Q: An isoleucine juts from a helix of the Holliday junction resolvase RusA, a prophage-encoded endonuclease from Betaproteobacteria, and a 75-residue minibinder is modelled against it.

The target sequence is: MTEIAFTIPGTPIAKGRPRFARRGNYVTAYTPKKTANYESLVRIYASQAMQGVSVIDGAVSVSICLYVAPPASWPKKKRLSALNGEIYPTSRPDAENIAKAINDACNALVWADDSQIVDQFVSKRYSESARAVVQVRAL

The starting binder is: HLSPIQRRQIRELIGMIEDHMKRVAGQMAETKAEIAAAKKSETKKRADLKQYLAELQALYQWLLDFKNEQVAKLQ

Predicted starting complex, target first:
């Protein structure tokens, strides 16, 4: 039974964010490069996890747990509530769009094609350590 | 002790990291040039570029540390 897991460090980055490009925020004008950088980072960690493992050719179950840091500007009590799980990260980027970036990076590396994904779980939570935890299980 | 296959896989991973570091370094150079070219009256643009540059620098350092960990496995 093939099962791999890896953690991508850093703030999870979504695929495509055209809404922010319209606001004149110069950081959002670099979104395609930020997405490409994140996908490259995902591929590096996935490649490390796949050492000694053949590309999965059957159905897979994918679980992605996304962790984002509370804004540094929040009051200390609000940050603690977020870290304690009492406040959920409901702002952009959407968990689904982050999962899309991760899944795309894994194509032809972990599995042949994302049509093999028959189960997809994605969650997004606050944590002191921003990261994405990925688990892949061959069914 | 690593097998020849395991050593090859680590060397390939190091190559992937180095390729990504090169791309990030290019992005850092481009961003530094954009900061230098931006008018001082463009306060928000300059602040956003400096923040992006800081993010790229952190990513580069992180990739360098990760590369060094893999290199250490080959010794």
């Amino acid at each position: 039974m093939t099962e791999i897991a890896f953690t991508i460090p850093g703030t999870p980055i979504a695929k495509g964010r055209p809404r922010f490009a319209r606001r004149g925020n110069y950081v959002t004008a670099y979104t395609p490069k930020k997405t490409a950088n994140y996908e490259s980072l995902v591929r590096i960690y996935a490649s490390q996890a796949m050492q000694g493992v053949s590309v999965i050719d059957g159905a897979v179950s994918v679980s992605i747990c996304l962790y984002v840091a509370p804004p540094a500007s929040w009051p200390k009590k609000k940050r603690l509530s977020a870290l304690n799980g009492e406040i959920y990260p409901t702002s952009r980027p959407d968990a689904e769009n982050i999962a899309k970036a991760i899944n795309d990076a894994c194509n032809a590396l972990v599995w042949a094609d994302d049509s093999q994904i028959v189960d997809q779980f994605v969650s997004k939570r606050y944590s002191e350590s921003a990261r994405a935890v990925v688990q892949v299980r061959a069914l | 002790h690593l097998s020849p296959i395991q050593r090859r896989q680590i060397r390939e991973l190091i190559g992937m990291i180095e390729d990504h570091m090169k791309r990030v370094a290019g992005q850092m150079a481009e961003t530094k040039a954009e900061i230098a070219a931006a008018k001082k009256s463009e306060t928000k643009k300059r602040a956003d570029l400096k923040q992006y540059l800081a993010e790229l620098q952190a990513l580069y350092q992180w990739l360098l540390d990760f590369k060094n960990e893999q290199v250490a496995k080959l010794q």

How do they fit together?

A: That isoleucine, the target's Ile44, is ringed by Leu13, Met16, Ile17 and His20 from the binder's first helix and Phe66 from its second. Farther along, the binder's Glu30 and Glu55 form salt bridges with the target's Lys33 and Lys34. These structures are predictions, and every effect on binding is a computed judgment of the interface, with nothing measured.

Q: What happens on changing the binder's isoleucine 17 to leucine?

A: Ile17 rests against the target's Ile44. The design scores far below the start. Leu17 still meets Ile44, but the binder's Met16 loses it, and binder His20 loses a hydrogen bond to the backbone of target Asn37, though other contacts appear. Moving the side chain's branch point probably upsets a close fit.

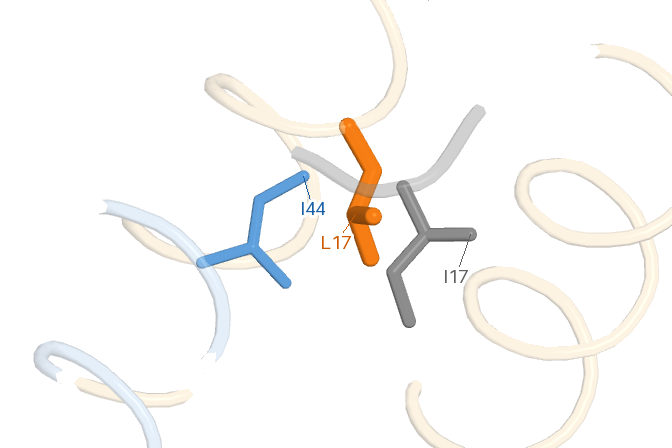
Isoleucine 17 to leucine beside target Ile44, with the old side chain gray, the new one orange and the target blue. The close-ups each come from a single predicted structure, whose polar contacts are dashed; the description keeps to bonds found in a majority of the models.

Q: And alanine 47 to lysine?

A: Ala47, in the second helix, has no lasting contact with the target. The substitution is predicted to be deleterious. Lysine finds no partner either, so the contacts leave this unexplained.

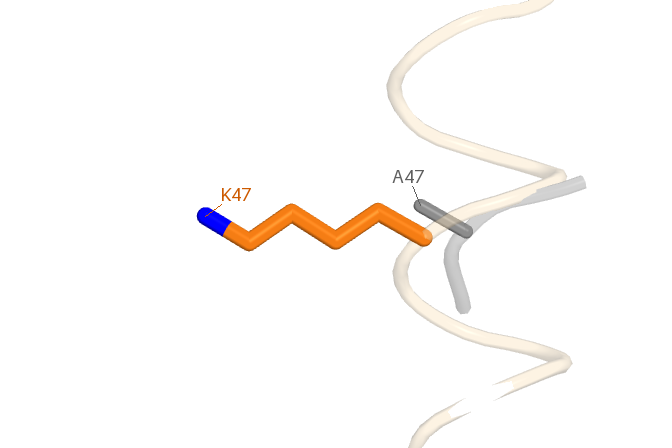
Alanine 47 to lysine, with no target residue near enough to draw.

Q: What about tyrosine 52 to glutamate?

A: Tyr52, also in the second helix, lies against the target's Tyr30 and Lys34. This is a much poorer predicted binder than the start. Glu52 trades those contacts for a salt bridge to target Lys33, and the binder's Leu49 also parts from Tyr30. An exposed charge pair apparently cannot replace the broad surface of a ring.

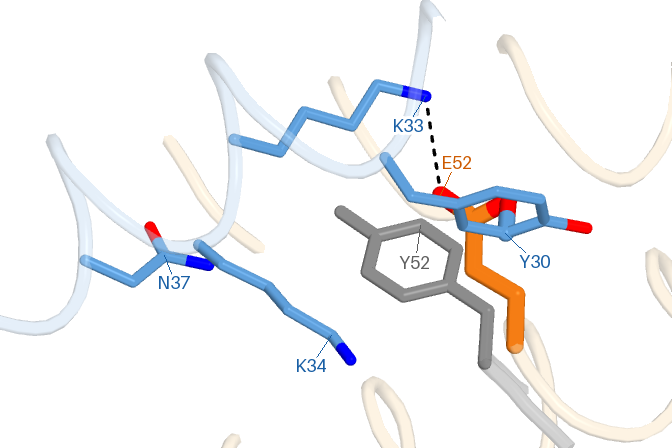
Tyrosine 52 to glutamate among target Tyr30, Lys33, Lys34 and Asn37.

Q: How does glutamine 27 to proline fare?

A: From the first helix, Gln27 touches the target's Lys33 and hydrogen bonds to its Asn37. The substitution is predicted to destabilize the complex. Pro27 keeps neither contact, the binder shifts, and its Glu30 loses the salt bridge to Lys33. Proline lacks a backbone amide hydrogen, so it may also distort the helix.

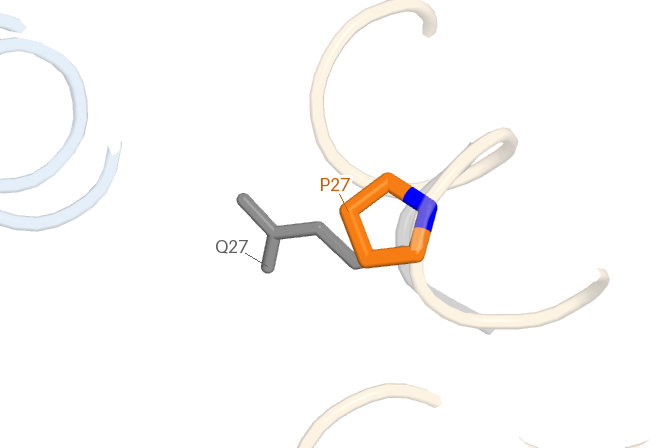
Glutamine 27 to proline, with the old binder overlaid on the new pose and no target residue close enough to show.

Q: What comes of glutamate 34 to alanine?

A: Glu34, farther along the first helix, hydrogen bonds to the target's Tyr30. The substitution is predicted to be neutral, leaving the start as the current lead. Ala34 has no persistent partner, suggesting that the bond adds little, perhaps because water serves as well.

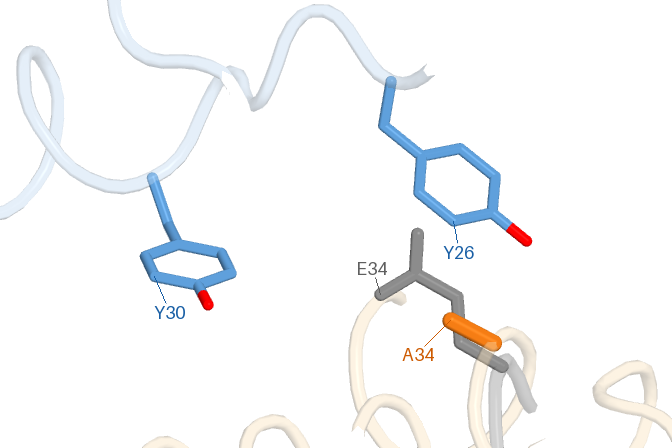
Glutamate 34 to alanine near target Tyr26 and Tyr30.

Q: And leucine 63 to tryptophan?

A: Leu63, in the second helix, only grazes the target's Leu41 and Ile44. The design is expected to be a far weaker binder. It cannot be placed reliably on the target, so its contacts are unknown. The bulky indole may simply have no room.

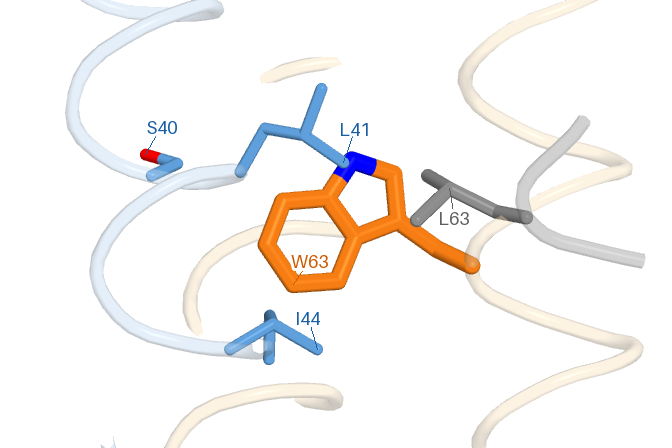
Leucine 63 to tryptophan with target Ser40, Leu41 and Ile44.

Q: What does aspartate 48 to alanine do?

A: Asp48, in the second helix, leans on Tyr26 in a target loop. The design scores below the current lead. Ala48 still touches Tyr26, so the cause is unclear, though a polar group may suit this loop better.

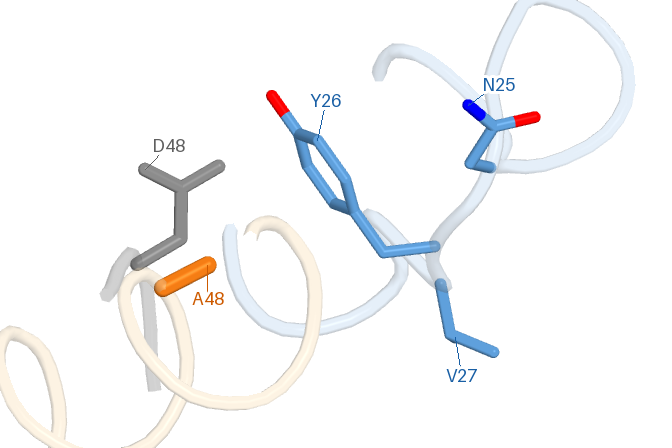
Aspartate 48 to alanine beside target Asn25, Tyr26 and Val27.

Q: And nearby, lysine 45 to glutamate?

A: Lys45 also meets the target's Tyr26. The result is a poorer predicted binder. Glu45 retains that contact, so the reversed charge or shorter chain could be responsible, but the contacts do not settle it.

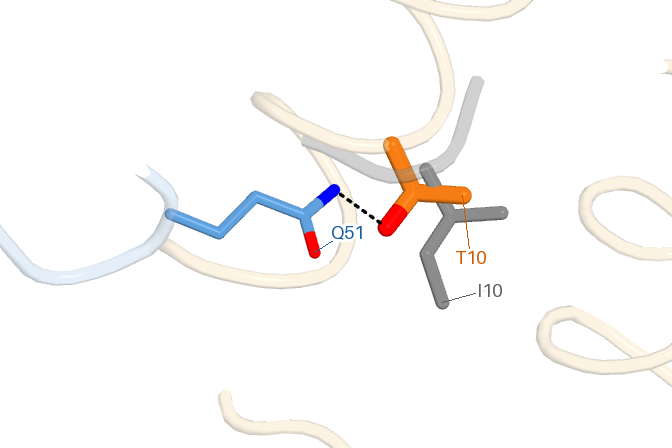
Lysine 45 to glutamate with target Arg22, Tyr26 and Val27.

Q: How about isoleucine 10 to threonine?

A: Ile10, early in the first helix, just brushes the target's Gln51. The substitution is predicted to be strongly deleterious. Thr10 brushes it too, which explains nothing. Possibly the smaller, more polar residue weakens the binder's own packing.

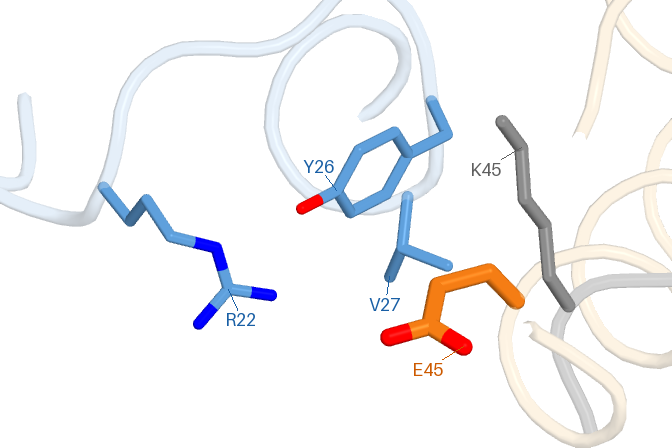
Isoleucine 10 to threonine near target Gln51.

Q: What follows from leucine 13 to tyrosine?

A: Leu13 nestles against the target's Ile44 and Gln48. The design scores far below the current lead. No dependable arrangement of the complex emerges, so I can only infer that a long ring with a polar tip fits this spot badly.

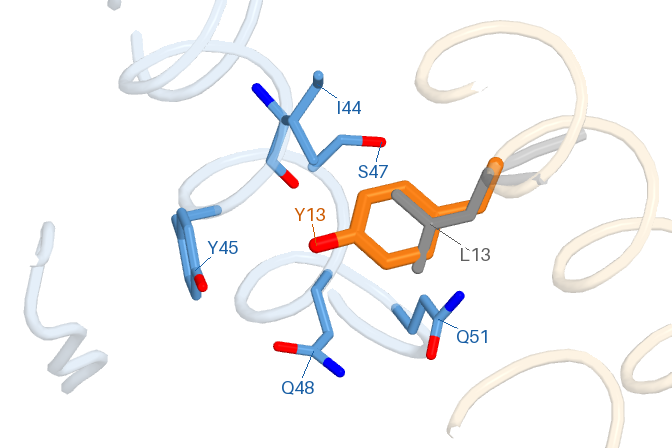
Leucine 13 to tyrosine, overlaid on the earlier pose, with target Ile44, Tyr45, Ser47, Gln48 and Gln51.

Q: And glutamine 9 to histidine?

A: Gln9, in the first helix, lies against the target's loop residue Gln51 and makes a backbone hydrogen bond to it. The design scores above the start and becomes the current lead. His9 stays against Gln51 and hydrogen bonds to the backbone of target Ser47. Its compact, polar ring may sit better where the target helix ends.

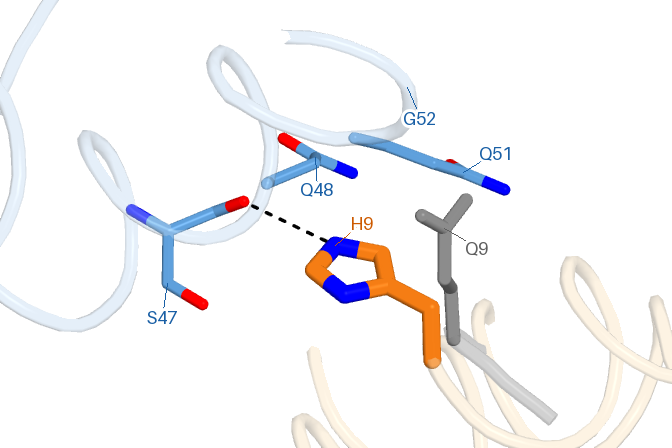
Glutamine 9 to histidine among target Ser47, Gln48, Gln51 and Gly52.

Q: With His9 kept, what about alanine 58 to histidine?

A: Ala58, in the second helix, makes no regular contact with the target. The substitution is predicted to be beneficial and is carried forward. His58 has no steady partner either. The binder's Trp62 gains a hydrogen bond to target Tyr45 and leaves target Gly10, while binder Leu49 leaves target Tyr30. The benefit may be indirect, and these changes do not clearly explain it.

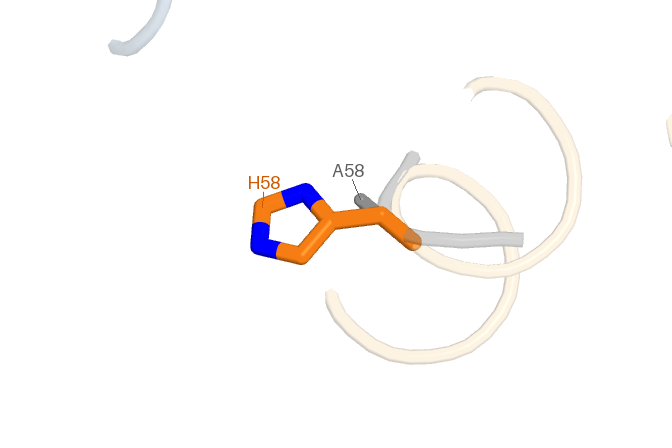
Alanine 58 to histidine, with no target residue within drawing distance.

Q: What happens with isoleucine 17 to threonine?

A: Ile17 still presses on the target's Ile44. The design is expected to be a weaker binder than the current lead. Thr17 scarcely reaches Ile44, and the binder's His20 again loses its bond to the backbone of target Asn37. Leucine keeps the hydrophobicity and threonine the early branching, so the position seems to need both.

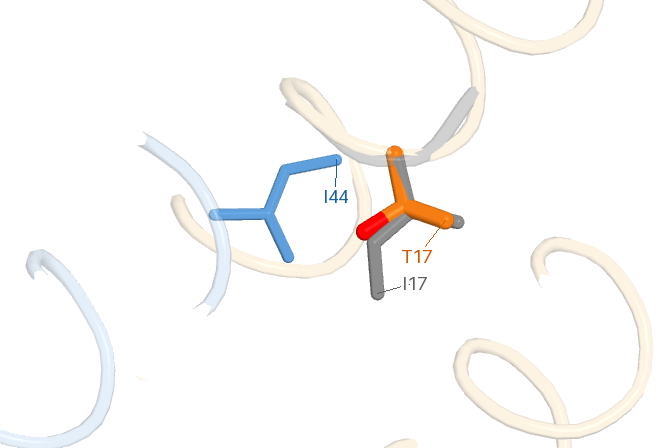
Isoleucine 17 to threonine next to target Ile44.

Q: And changing histidine 9 to glutamine, as it is in the start?

A: In the current lead, His9 simply rests on the target's Gln51. The reversal is predicted to destabilize the complex. Gln9 touches Gln51 and recovers the backbone hydrogen bond, but the binder's Arg23 and Leu49 lose contact with the target's Ser40 and Tyr26, respectively. Histidine is favored even without its Ser47 bond, so ring shape may matter more.

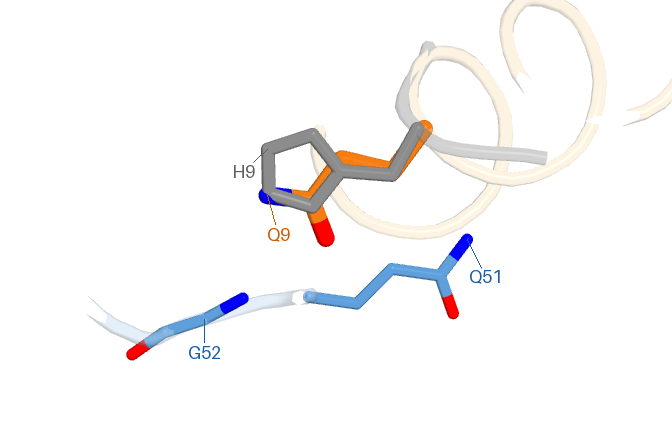
Histidine 9 to glutamine beside target Gln51 and Gly52.

Q: How does aspartate 48 to glutamate compare?

A: Asp48 now only skims the target's Val27 and Tyr30. The design scores about level with the current lead, and aspartate stays. Glu48 makes fuller contact with Val27. Given the alanine result, an acidic or polar group may count for more than exact length.

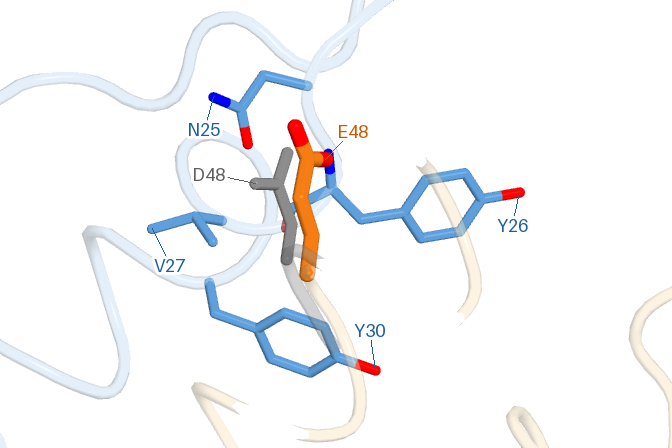
Aspartate 48 to glutamate with target Asn25, Tyr26, Val27 and Tyr30.

Q: What about glutamate 34 to alanine in this background?

A: Here Glu34 hydrogen bonds to the target's Tyr26. The substitution is again predicted to be neutral and is not kept. Ala34 loses that contact, and the binder's Arg23 loses its bond to target Ser40. Both bonds appear dispensable.

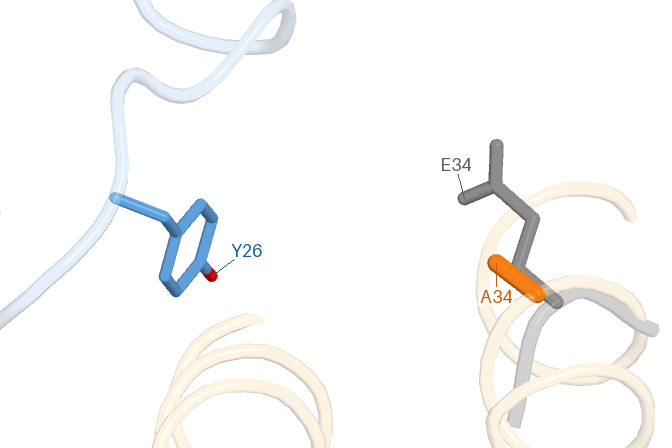
Glutamate 34 to alanine near target Tyr26.

Q: And tryptophan 62 to isoleucine?

A: Trp62, in the second helix, covers Pro9 on a target strand and hydrogen bonds to the target's Tyr45. The design is a better predicted binder and becomes the current lead. Ile62 keeps only the Pro9 contact. The binder's His9 gains a backbone hydrogen bond to target Gln51, while binder Arg23 lets go of target Ser40. A compact hydrophobic group probably fits against the proline more easily.

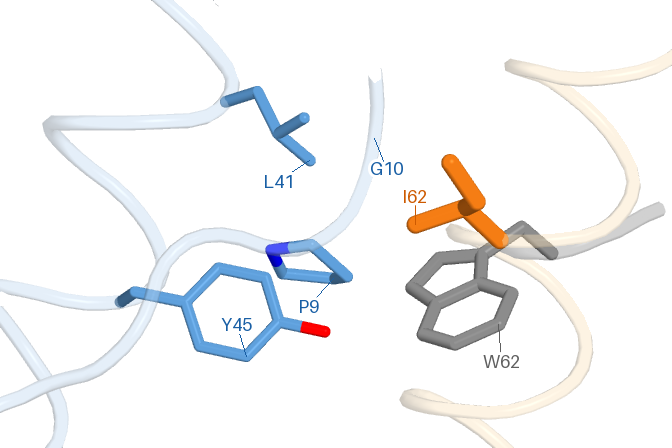
Tryptophan 62 to isoleucine among target Pro9, Gly10, Leu41 and Tyr45.

Q: What does histidine 20 to leucine do?

A: His20 touches the target's Asn37, Ser40 and Ile44 and hydrogen bonds to the Asn37 backbone. The design scores about the same as the current lead, so histidine remains. Leu20 loses the bond but keeps those neighbors and adds target Leu41. The binder's Arg23 gains hydrogen bonds to the target's Asn37, Ser40 and Ala36 backbone, while binder His9 loses its bond to Gln51. Gains and losses plausibly cancel.

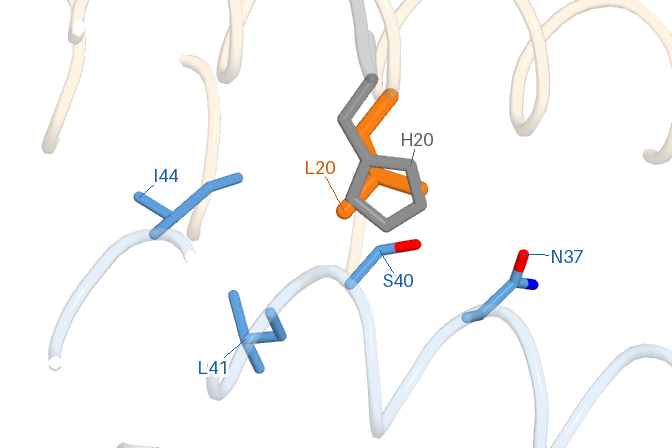
Histidine 20 to leucine facing target Asn37, Ser40, Leu41 and Ile44.

Q: And leucine 59 to phenylalanine?

A: Leu59, in the second helix, sits against the target's Asn37 and Leu41. The substitution is predicted to be deleterious. Phe59 keeps both and reaches target Tyr38, so added contact is no guarantee of improvement. The rigid ring may crowd a space that suits leucine.

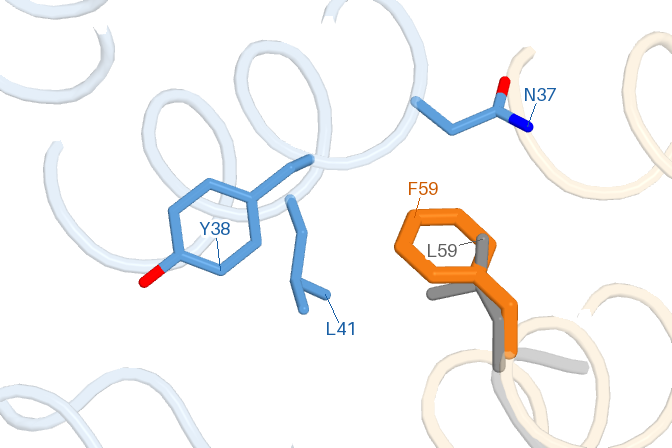
Leucine 59 to phenylalanine against target Asn37, Tyr38 and Leu41.

Q: Which design is best overall?

A: It combines glutamine 9 to histidine, alanine 58 to histidine and tryptophan 62 to isoleucine. It scores far above the start, and its interface is predicted with confidence.

Its sequence is: HLSPIQRRHIRELIGMIEDHMKRVAGQMAETKAEIAAAKKSETKKRADLKQYLAELQHLYQILLDFKNEQVAKLQ

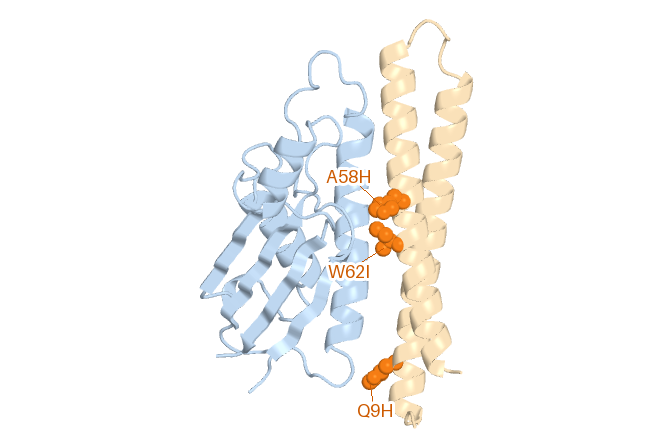
The final complex, with the target pale blue, the binder pale orange and side chains that differ from the start as orange spheres.

Q: So what does this target want from a binder?

A: The predictions favor a closely fitted, largely hydrophobic surface around the target's Ile44 and Leu41. On the binder, that means isoleucine at 17 and leucines at 13, 59 and 63, with the untested Met16 and Phe66 completing the patch. Position 20 accepts histidine or leucine.

Toward the edges, they favor binder Tyr52 against the target's Tyr30 and Lys34, His9 against its Gln51, and a compact Ile62 against its Pro9. Lys45 and an acidic residue at 48 suit the binder's approach to the target's Tyr26 loop. The binder's Ile10 and His58 are preferred despite little direct contact, whereas the hydrogen bond from its Glu34 appears optional.

The predictions argue against putting aromatic rings in place of those leucines, proline at 27 or glutamate at 52, and even against a change as modest as leucine at 17.